Side chains at the interface of a minibinder and a DsrE/DsrF-like protein

A phenylalanine stood out from the hydrophobic helix near the N-terminus of the target, a DsrE/DsrF-like family protein from Bacteroidota. Its aromatic ring, set among leucine, isoleucine and methionine side chains, marked one side of the binding site. The rest of the site lay mainly on two other helices, where nonpolar residues were interspersed with lysines and glutamates. All structures and binding effects described here came from computation, with nothing measured in a laboratory.

Target sequence: MKTILSTLILSFVLMSANAQKSASSMATKNENPAAYNYVVMTKKVDQLYPILLAAAHLAKEDKKQFGQFEVIICGKDIGEMTDEQKMEKHLKEAEMLGVNILACGFSLKKFDVNPEKIPGNVKIVENGILHNMELQKKGYLSLEL

Starting minibinder, 70 residues: SPEFEEFARELEAELEELPEEYEEEVLSAVLAGLINLDSAGLSEEEKEFYMNAMFVTVMTLKAKRRRRQQ

A model of the two together, with the target as the first chain:
Amino acid sequence: MKTILSTLILSFVLMSANAQKSASSMATKNENPAAYNYVVMTKKVDQLYPILLAAAHLAKEDKKQFGQFEVIICGKDIGEMTDEQKMEKHLKEAEMLGVNILACGFSLKKFDVNPEKIPGNVKIVENGILHNMELQKKGYLSLEL
Amino acid sequence: SPEFEEFARELEAELEELPEEYEEEVLSAVLAGLINLDSAGLSEEEKEFYMNAMFVTVMTLKAKRRRRQQ
Repeated sequence: MKTILSTLILSFVLMSANAQKSASSMATKNENPAAYNYVVMTKKVDQLYPILLAAAHLAKEDKKQFGQFEVIICGKDIGEMTDEQKMEKHLKEAEMLGVNILACGFSLKKFDVNPEKIPGNVKIVENGILHNMELQKKGYLSLEL
Repeated sequence: SPEFEEFARELEAELEELPEEYEEEVLSAVLAGLINLDSAGLSEEEKEFYMNAMFVTVMTLKAKRRRRQQ
């Protein structure tokens, strides 16, 4: 293993060692299990931080079973998604994790948010509530904040 | 920054040479880093450095995997 990569891996391991640990080891093995798919709907852009932290935990826990993870943002504060500085870290994390961040088109219209100012890697769906319900019909594990 | 861009080019080069069988271990280490980044007692500068290093790592490995699937 090369010097830079080995140093980075060691750093990531040391970050884990420095964090407080109180969890017991929970090893559940399920050979050839179905993927876990997730949808989280929120009306608060700032909730992206804890949502993406949860997605990172699930990606690590689920391994190859980690399926789709979608976050739907609706509501009156949806215009905060046009703030590039606020969104930059969230969008990097989402891309690394394979998380899809979606904006509700109905909310954009209702609250007069220009869809062209939504970051290009955010998908706009016409109706975020309907999209959430359609995903639940497909068996997505759902949380609404 | 110019210093990070030089680091990133060297990191990308090492990742391109990484054998396929080690890629999952590297991605798992990145997830551990991402999970613990804000609780590891790091300065804001250090957090930004590691976030960007994790991003380069993941994007490089994703690009490698896409090329293999062609």

The binder had three helices. Helix 1 lay against target I4, L5 and L8. Helix 2 reached from the target's F12 and M15 across to its A56, K60 and L97, and helix 3 met both the N-terminal helix and the target's stretch from K89 to M96. Each variant carried one mutation and was compared with the parent sequence, meaning the best design up to that point.

N52Y, in binder helix 3, was predicted to bind far more weakly than the starting sequence. The asparagine had formed a hydrogen bond with target K92. With tyrosine there, the binder could not be placed reliably on the target, so there were no new contacts to interpret. A large ring may have been hard to accommodate where a short polar side chain had met the lysine, and N52 was kept.

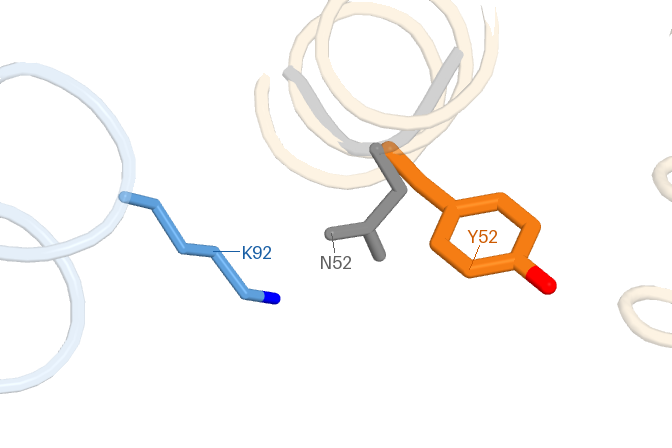
Binder mutation N52Y laid onto the parent's pose near target K92, with the old side chain in gray, the new one in orange and the target residue in blue. These views use one predicted model apiece and draw its polar contacts as dashes; the text goes by what most predictions agree on, which may be fewer bonds.

In helix 2, I35Q also gave much weaker predicted binding. The isoleucine had rested against target A56, H57 and K60, whereas the glutamine variant had no dependable bound structure. Even a lysine offers nonpolar surface along the carbons beneath its charged tip. Putting an amide against this patch probably sacrificed hydrophobic packing, and the mutation was dropped.

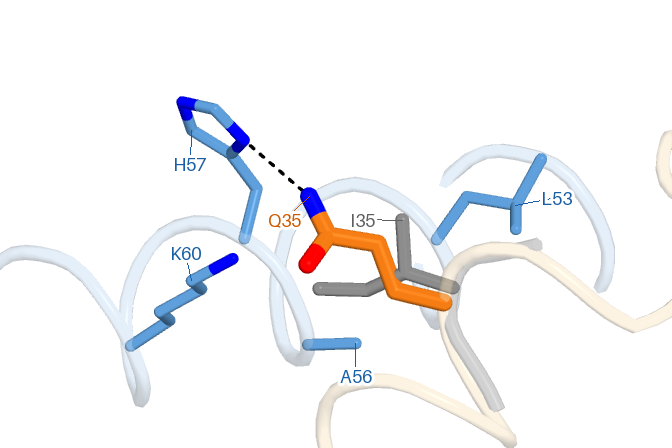
Binder mutation I35Q with target L53, A56, H57 and K60.

The variant A32K, about a turn earlier on the same helix, was expected to bind far more weakly and was set aside. The small alanine had only grazed target F12, S16 and K60. The position of the mutated binder was uncertain, but a long, positively charged side chain near target K60 could plausibly have brought repulsion, crowding or both.

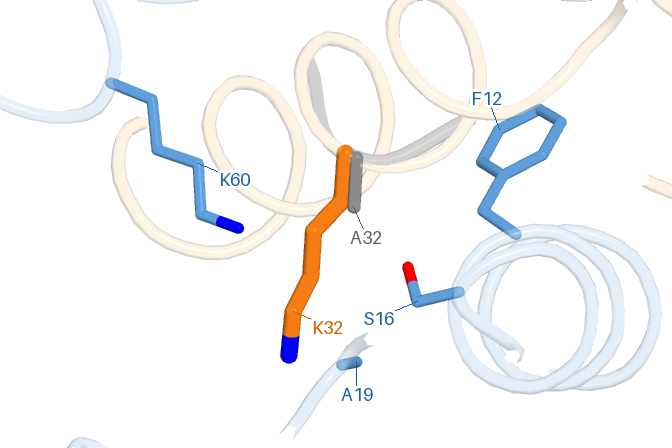
Binder mutation A32K with target F12, S16, A19 and K60.

With K62L, toward the end of helix 3, predicted binding fell sharply. The binder's lysine had donated a hydrogen bond to the backbone of target E95, near the end of a target helix, where carbonyl oxygens often lack partners. Leucine has no side-chain donor. That loss was a likely cause, although no trustworthy complex was available to confirm it, and K62 stayed.

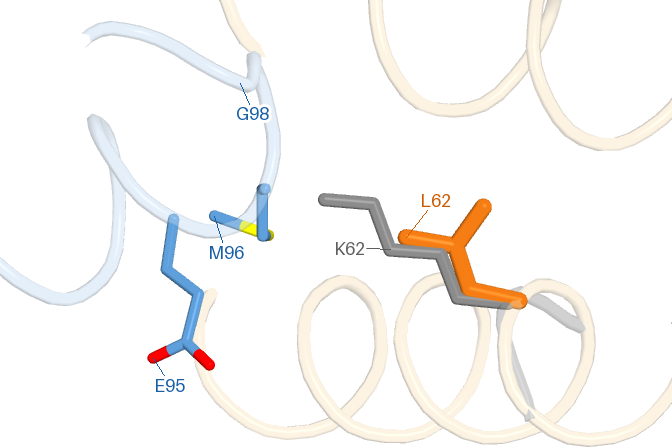
Binder mutation K62L laid onto the parent's pose, with target E95, M96 and G98.

L15I, in helix 1, was predicted to bind about as tightly as the parent sequence. The leucine had packed against target L5, which the isoleucine only brushed, while binder L11 gained contact with that same residue. Isoleucine matches leucine in size but branches closer to the backbone, and the neighbouring side chain may have made up for the altered fit. The mutation was not adopted.

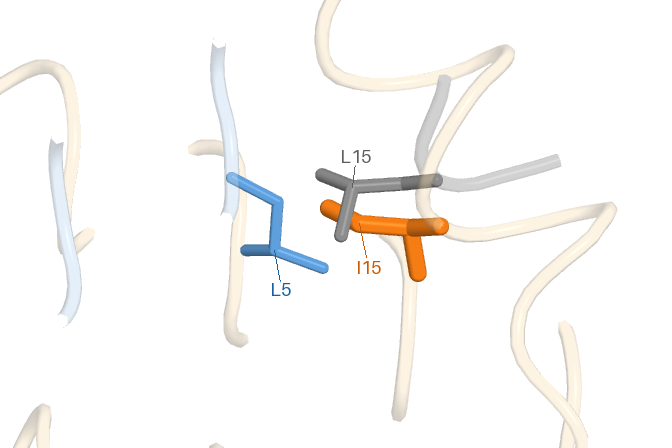
Binder mutation L15I beside target L5.

I35Y put an aromatic ring on helix 2, and the variant was predicted to bind far more weakly. No reliable arrangement replaced the isoleucine's packing on target A56, H57 and K60. Since both a polar glutamine and a bulky tyrosine had fared badly, this patch appeared to need a side chain that was compact as well as nonpolar. I35 remained.

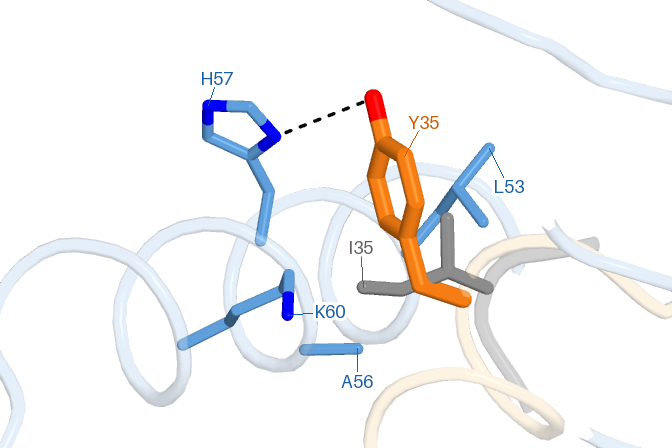
Binder mutation I35Y with target L53, A56, H57 and K60.

Much weaker binding was also computed for K62H in helix 3. The variant's placement was too uncertain to show whether anything replaced the hydrogen bond to the backbone of target E95. Histidine can donate such a bond, but it is shorter than lysine and mostly uncharged at neutral pH. Taken with the leucine result, this suggested that reach, positive charge or both mattered, and the lysine was retained.

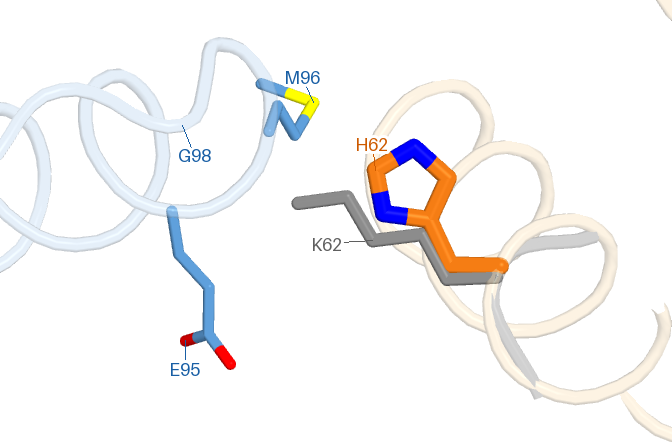
Binder mutation K62H laid onto the parent's pose, with target E95, M96 and G98.

A32D, in helix 2, was predicted to bind far more tightly. Where alanine had scarcely reached the target, aspartate formed a salt bridge with target K60. Lysine at the same binder position had had the opposite effect, so charge complementarity offered the simplest explanation for both results. A position with little initial contact thus proved valuable, apparently because a charged partner lay within reach. A32D was carried forward into the parent sequence.

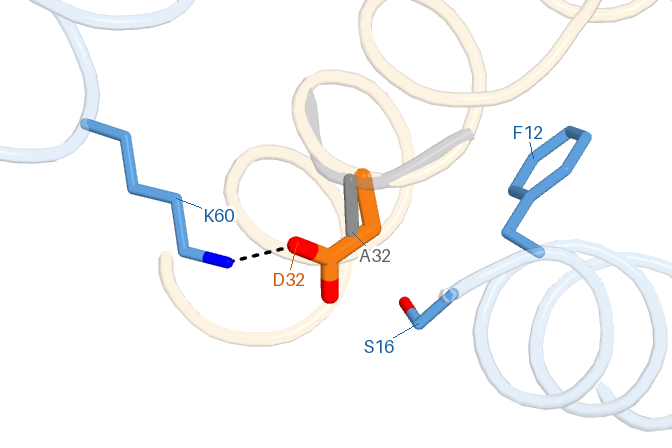
Binder mutation A32D with target F12, S16 and K60.

On this new background, N52D in helix 3 left predicted binding essentially unchanged. The hydrogen bond to target K92 became a salt bridge. Aspartate is close to asparagine in shape, which may explain why it was tolerated when tyrosine had not been. A charged group must also give up favorable interactions with water to form a pair, a cost that perhaps cancelled the gain here. The parent sequence kept N52.

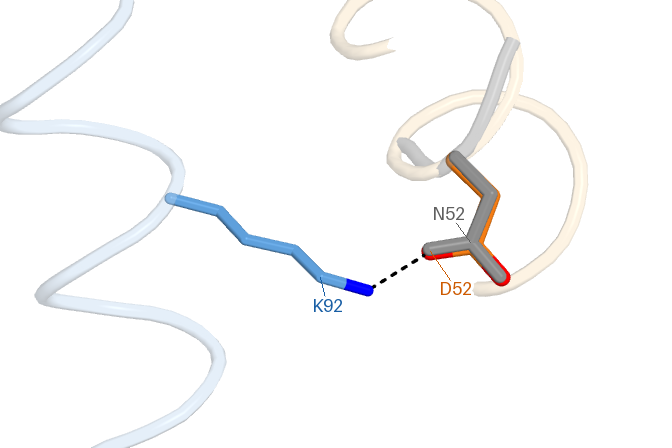
Binder mutation N52D beside target K92.

Shortening an acidic side chain in helix 1, through E14D, made no appreciable difference to computed affinity. The glutamate had lain against target K2 and I4 and hydrogen-bonded to the backbone of I4 and L5. The aspartate touched target M1 instead, and binder V26 lost its contact with target L5. Those backbone hydrogen bonds therefore seemed to add little overall. The mutation was not kept.

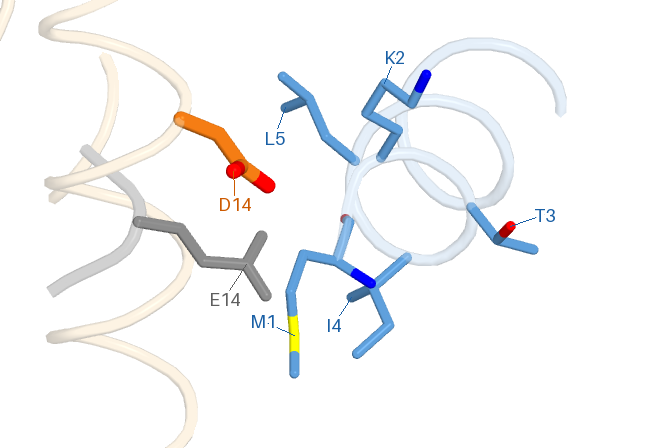
Binder mutation E14D with target M1, K2, T3, I4 and L5.

The helix 3 variant V58L was predicted to bind far more weakly. Both valine and leucine packed against target M96, and binder M51 even gained contact with that methionine. The contacts did not explain the loss. The longer side chain may have fitted less comfortably, but in any case a chemically conservative mutation had a large effect, and V58 was retained.

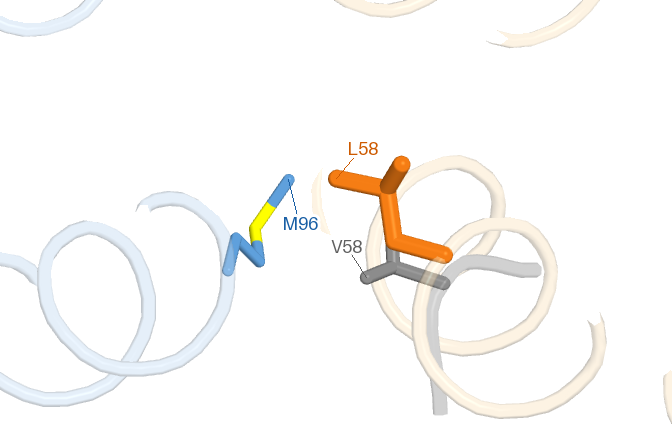
Binder mutation V58L beside target M96.

For A40Y, in the loop between helices 2 and 3, expected binding was about the same as for the parent sequence. Alanine had sat against target M15, whereas tyrosine found no consistent partner, and the binder shifted. Binder Y22 and Y50 gained contacts with target A17 and I9, respectively, while binder F7 left target I4 and L8 and binder E10 left I4. The gains and losses may have balanced, and A40 stayed.

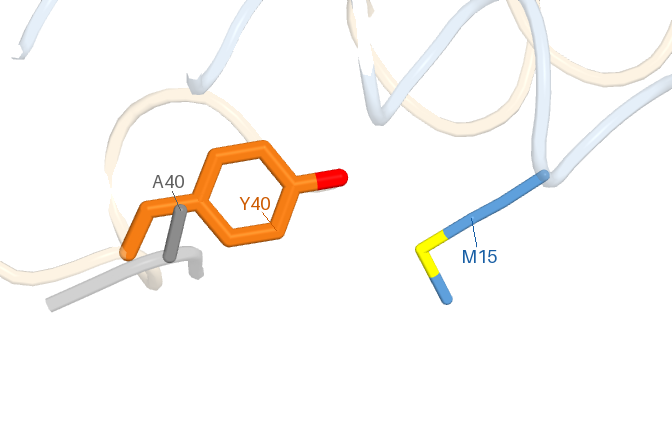
Binder mutation A40Y near target M15.

M51I, in helix 3, was predicted to bind neither more tightly nor more weakly to any clear degree. Isoleucine lay against target K89 and E93 just as methionine had, and binder Y50 picked up a hydrogen bond to target S11. The branched side chain apparently did much the same job as the flexible one, so the parent sequence was unchanged.

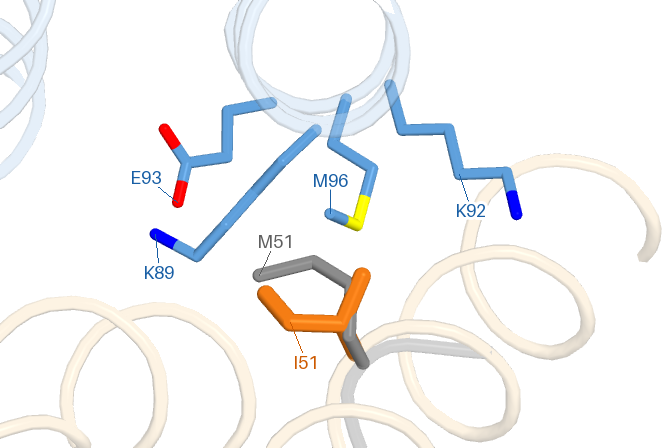
Binder mutation M51I with target K89, K92, E93 and M96.

Modelled affinity also held steady with E14F in helix 1. The phenylalanine packed against target L5, giving up the glutamate's backbone hydrogen bonds and its packing on target K2 and I4. The binder moved, and its F7, E10 and L11 all lost contact with I4. Tolerance of both a short acid and a large ring suggested that this end of the interface could settle in several comparable ways. E14F was not carried forward.

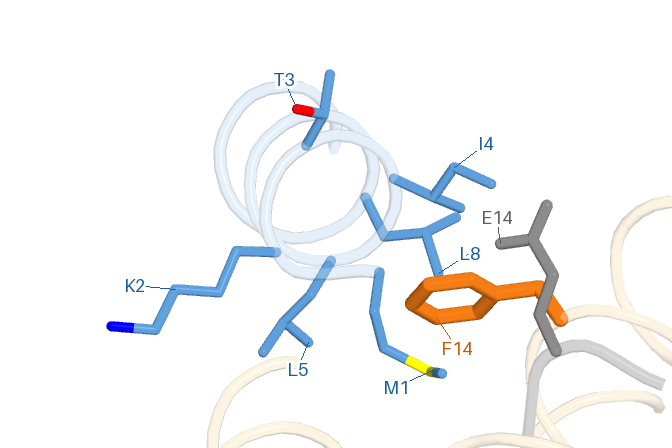
Binder mutation E14F with target M1, K2, T3, I4, L5 and L8.

The variant Y50L, in helix 3, was expected to bind with about the same strength as its parent. Tyrosine had covered target L8, S11 and M15, while leucine made only glancing contact with L8 and F12. Binder N36 also lost its packing on target S16, as did binder L42 on target M15. Why the sparser interface carried no evident penalty was unclear from the contacts. Y50 remained.

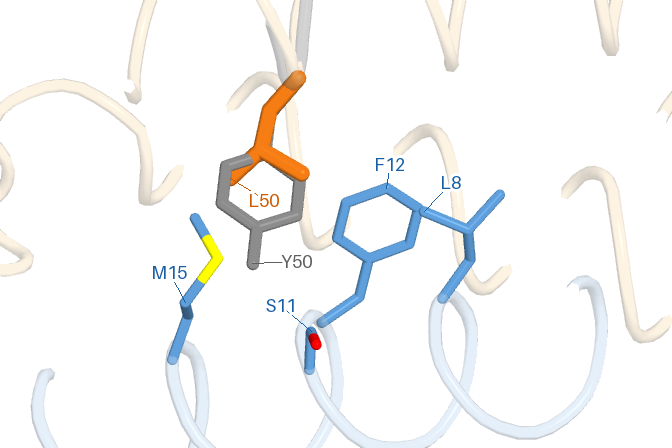
Binder mutation Y50L with target L8, S11, F12 and M15.

L34R, in helix 2, brought a large drop in predicted binding. The leucine had nestled against target M96 and L97, and the arginine variant yielded no credible bound arrangement. Placing a long, charged side chain against nonpolar residues is usually costly because they cannot replace the water it sheds. That was a reasonable inference here, and L34 was kept.

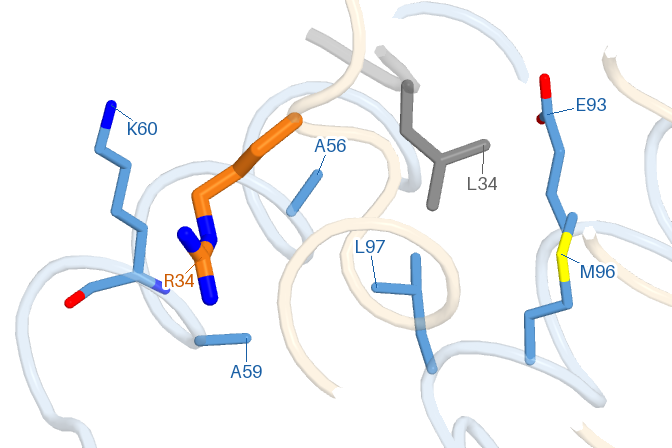
Binder mutation L34R laid onto the parent's pose, with target A56, A59, K60, E93, M96 and L97.

With F55D in helix 3, the binder was predicted to bind more weakly. The phenylalanine had spanned target K92, E95 and M96. Aspartate kept only the packing on K92 and put its negative charge close to that of E95. Lost nonpolar contact and repulsion probably both contributed, so a nearby lysine was not enough to make an acid useful. The parent sequence retained F55.

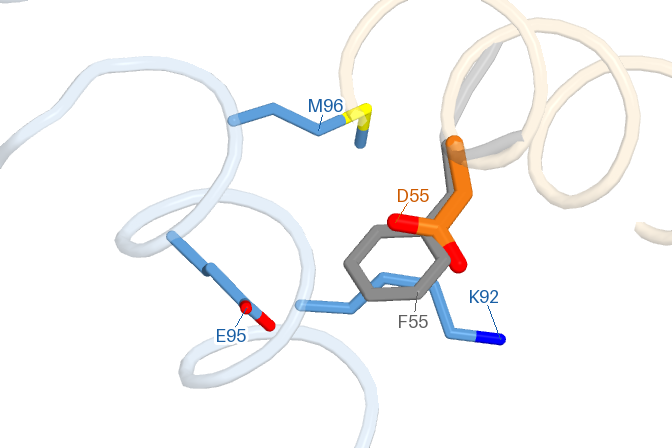
Binder mutation F55D with target K92, E95 and M96.

E17W, at the end of helix 1, had no clear effect on computed binding. In the parent sequence the glutamate only skimmed target K2, and the tryptophan made no lasting contact with the target. Elsewhere, binder E14 lost its packing on K2 and binder Y50 gained a hydrogen bond to target S11. The large ring presumably added little because it had no surface to cover, and it was not adopted.

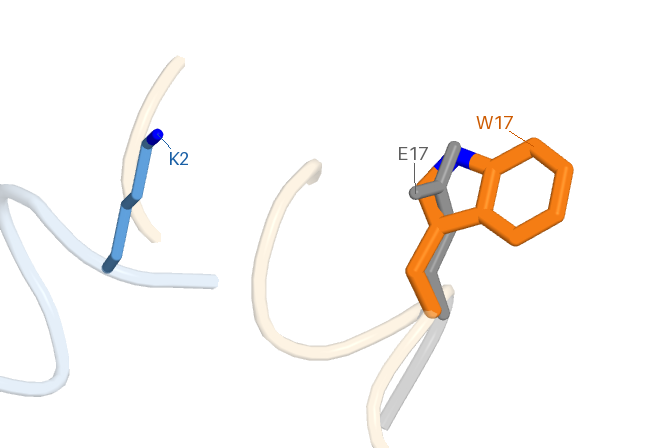
Binder mutation E17W near target K2.

M51F, in helix 3, was predicted to bind more tightly. Methionine had contacted target K89 and E93, and phenylalanine kept both while extending to K92 and M96. Binder L34 also gained contact with E93. In exchange, binder D38 lost its salt bridge with K89, binder N52 its hydrogen bond to K92, and binder F55 its packing on target E95. Since isoleucine had changed neither this position's partners nor the outcome, the ring's broader coverage probably outweighed those losses. The mutation was kept.

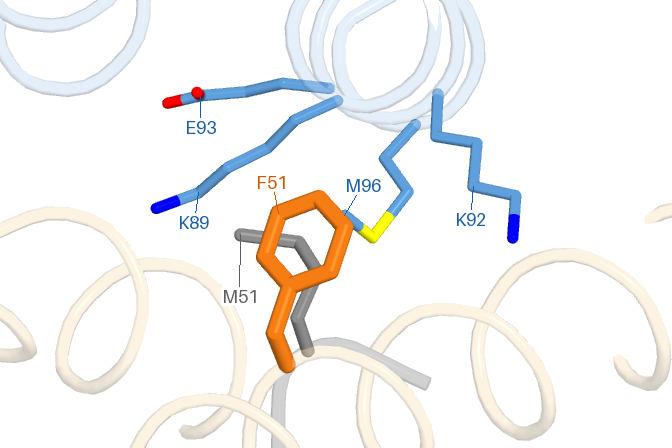
Binder mutation M51F with target K89, K92, E93 and M96.

The best design overall combined A32D and M51F. It was predicted to bind far more tightly than the starting sequence, and its interface was modelled with confidence.

Final sequence: SPEFEEFARELEAELEELPEEYEEEVLSAVLDGLINLDSAGLSEEEKEFYFNAMFVTVMTLKAKRRRRQQ

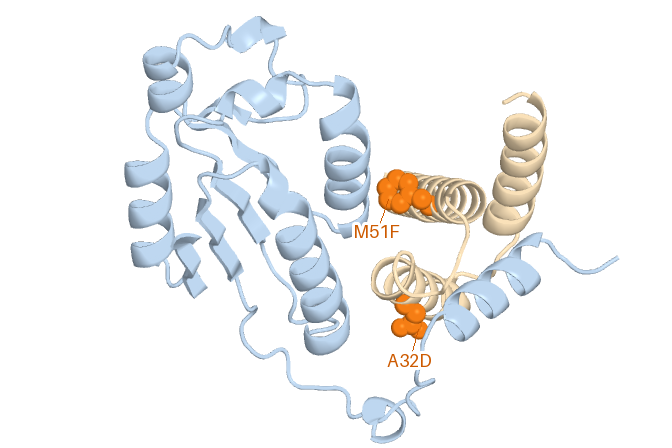
The whole final complex, with the target in pale blue, the binder in pale orange and the side chains introduced by A32D and M51F as orange spheres.

Taken together, the predictions favored a binder closely matched to the surfaces around target K60 and M96. On binder helix 2, that meant an aspartate at position 32 to pair with K60, a compact nonpolar isoleucine at 35, and a leucine at 34 against target L97. On helix 3, it meant phenylalanines at 51 and 55 covering target K92 and M96, a small valine at 58, a short polar residue at 52, and a lysine at 62 reaching the backbone of target E95.

The target's N-terminal helix was covered mostly by nonpolar side chains, including binder A29, V30 and M54 against F12, which were never varied. Mutations facing that end of the target, at binder positions 14, 15, 17, 40 and 50, made little difference. The choices the predictions disfavored were a positive charge at 32 or 34, an acid at 55, a polar or bulky replacement at 35, added bulk at 52 or 58, and a shorter, uncharged side chain at 62.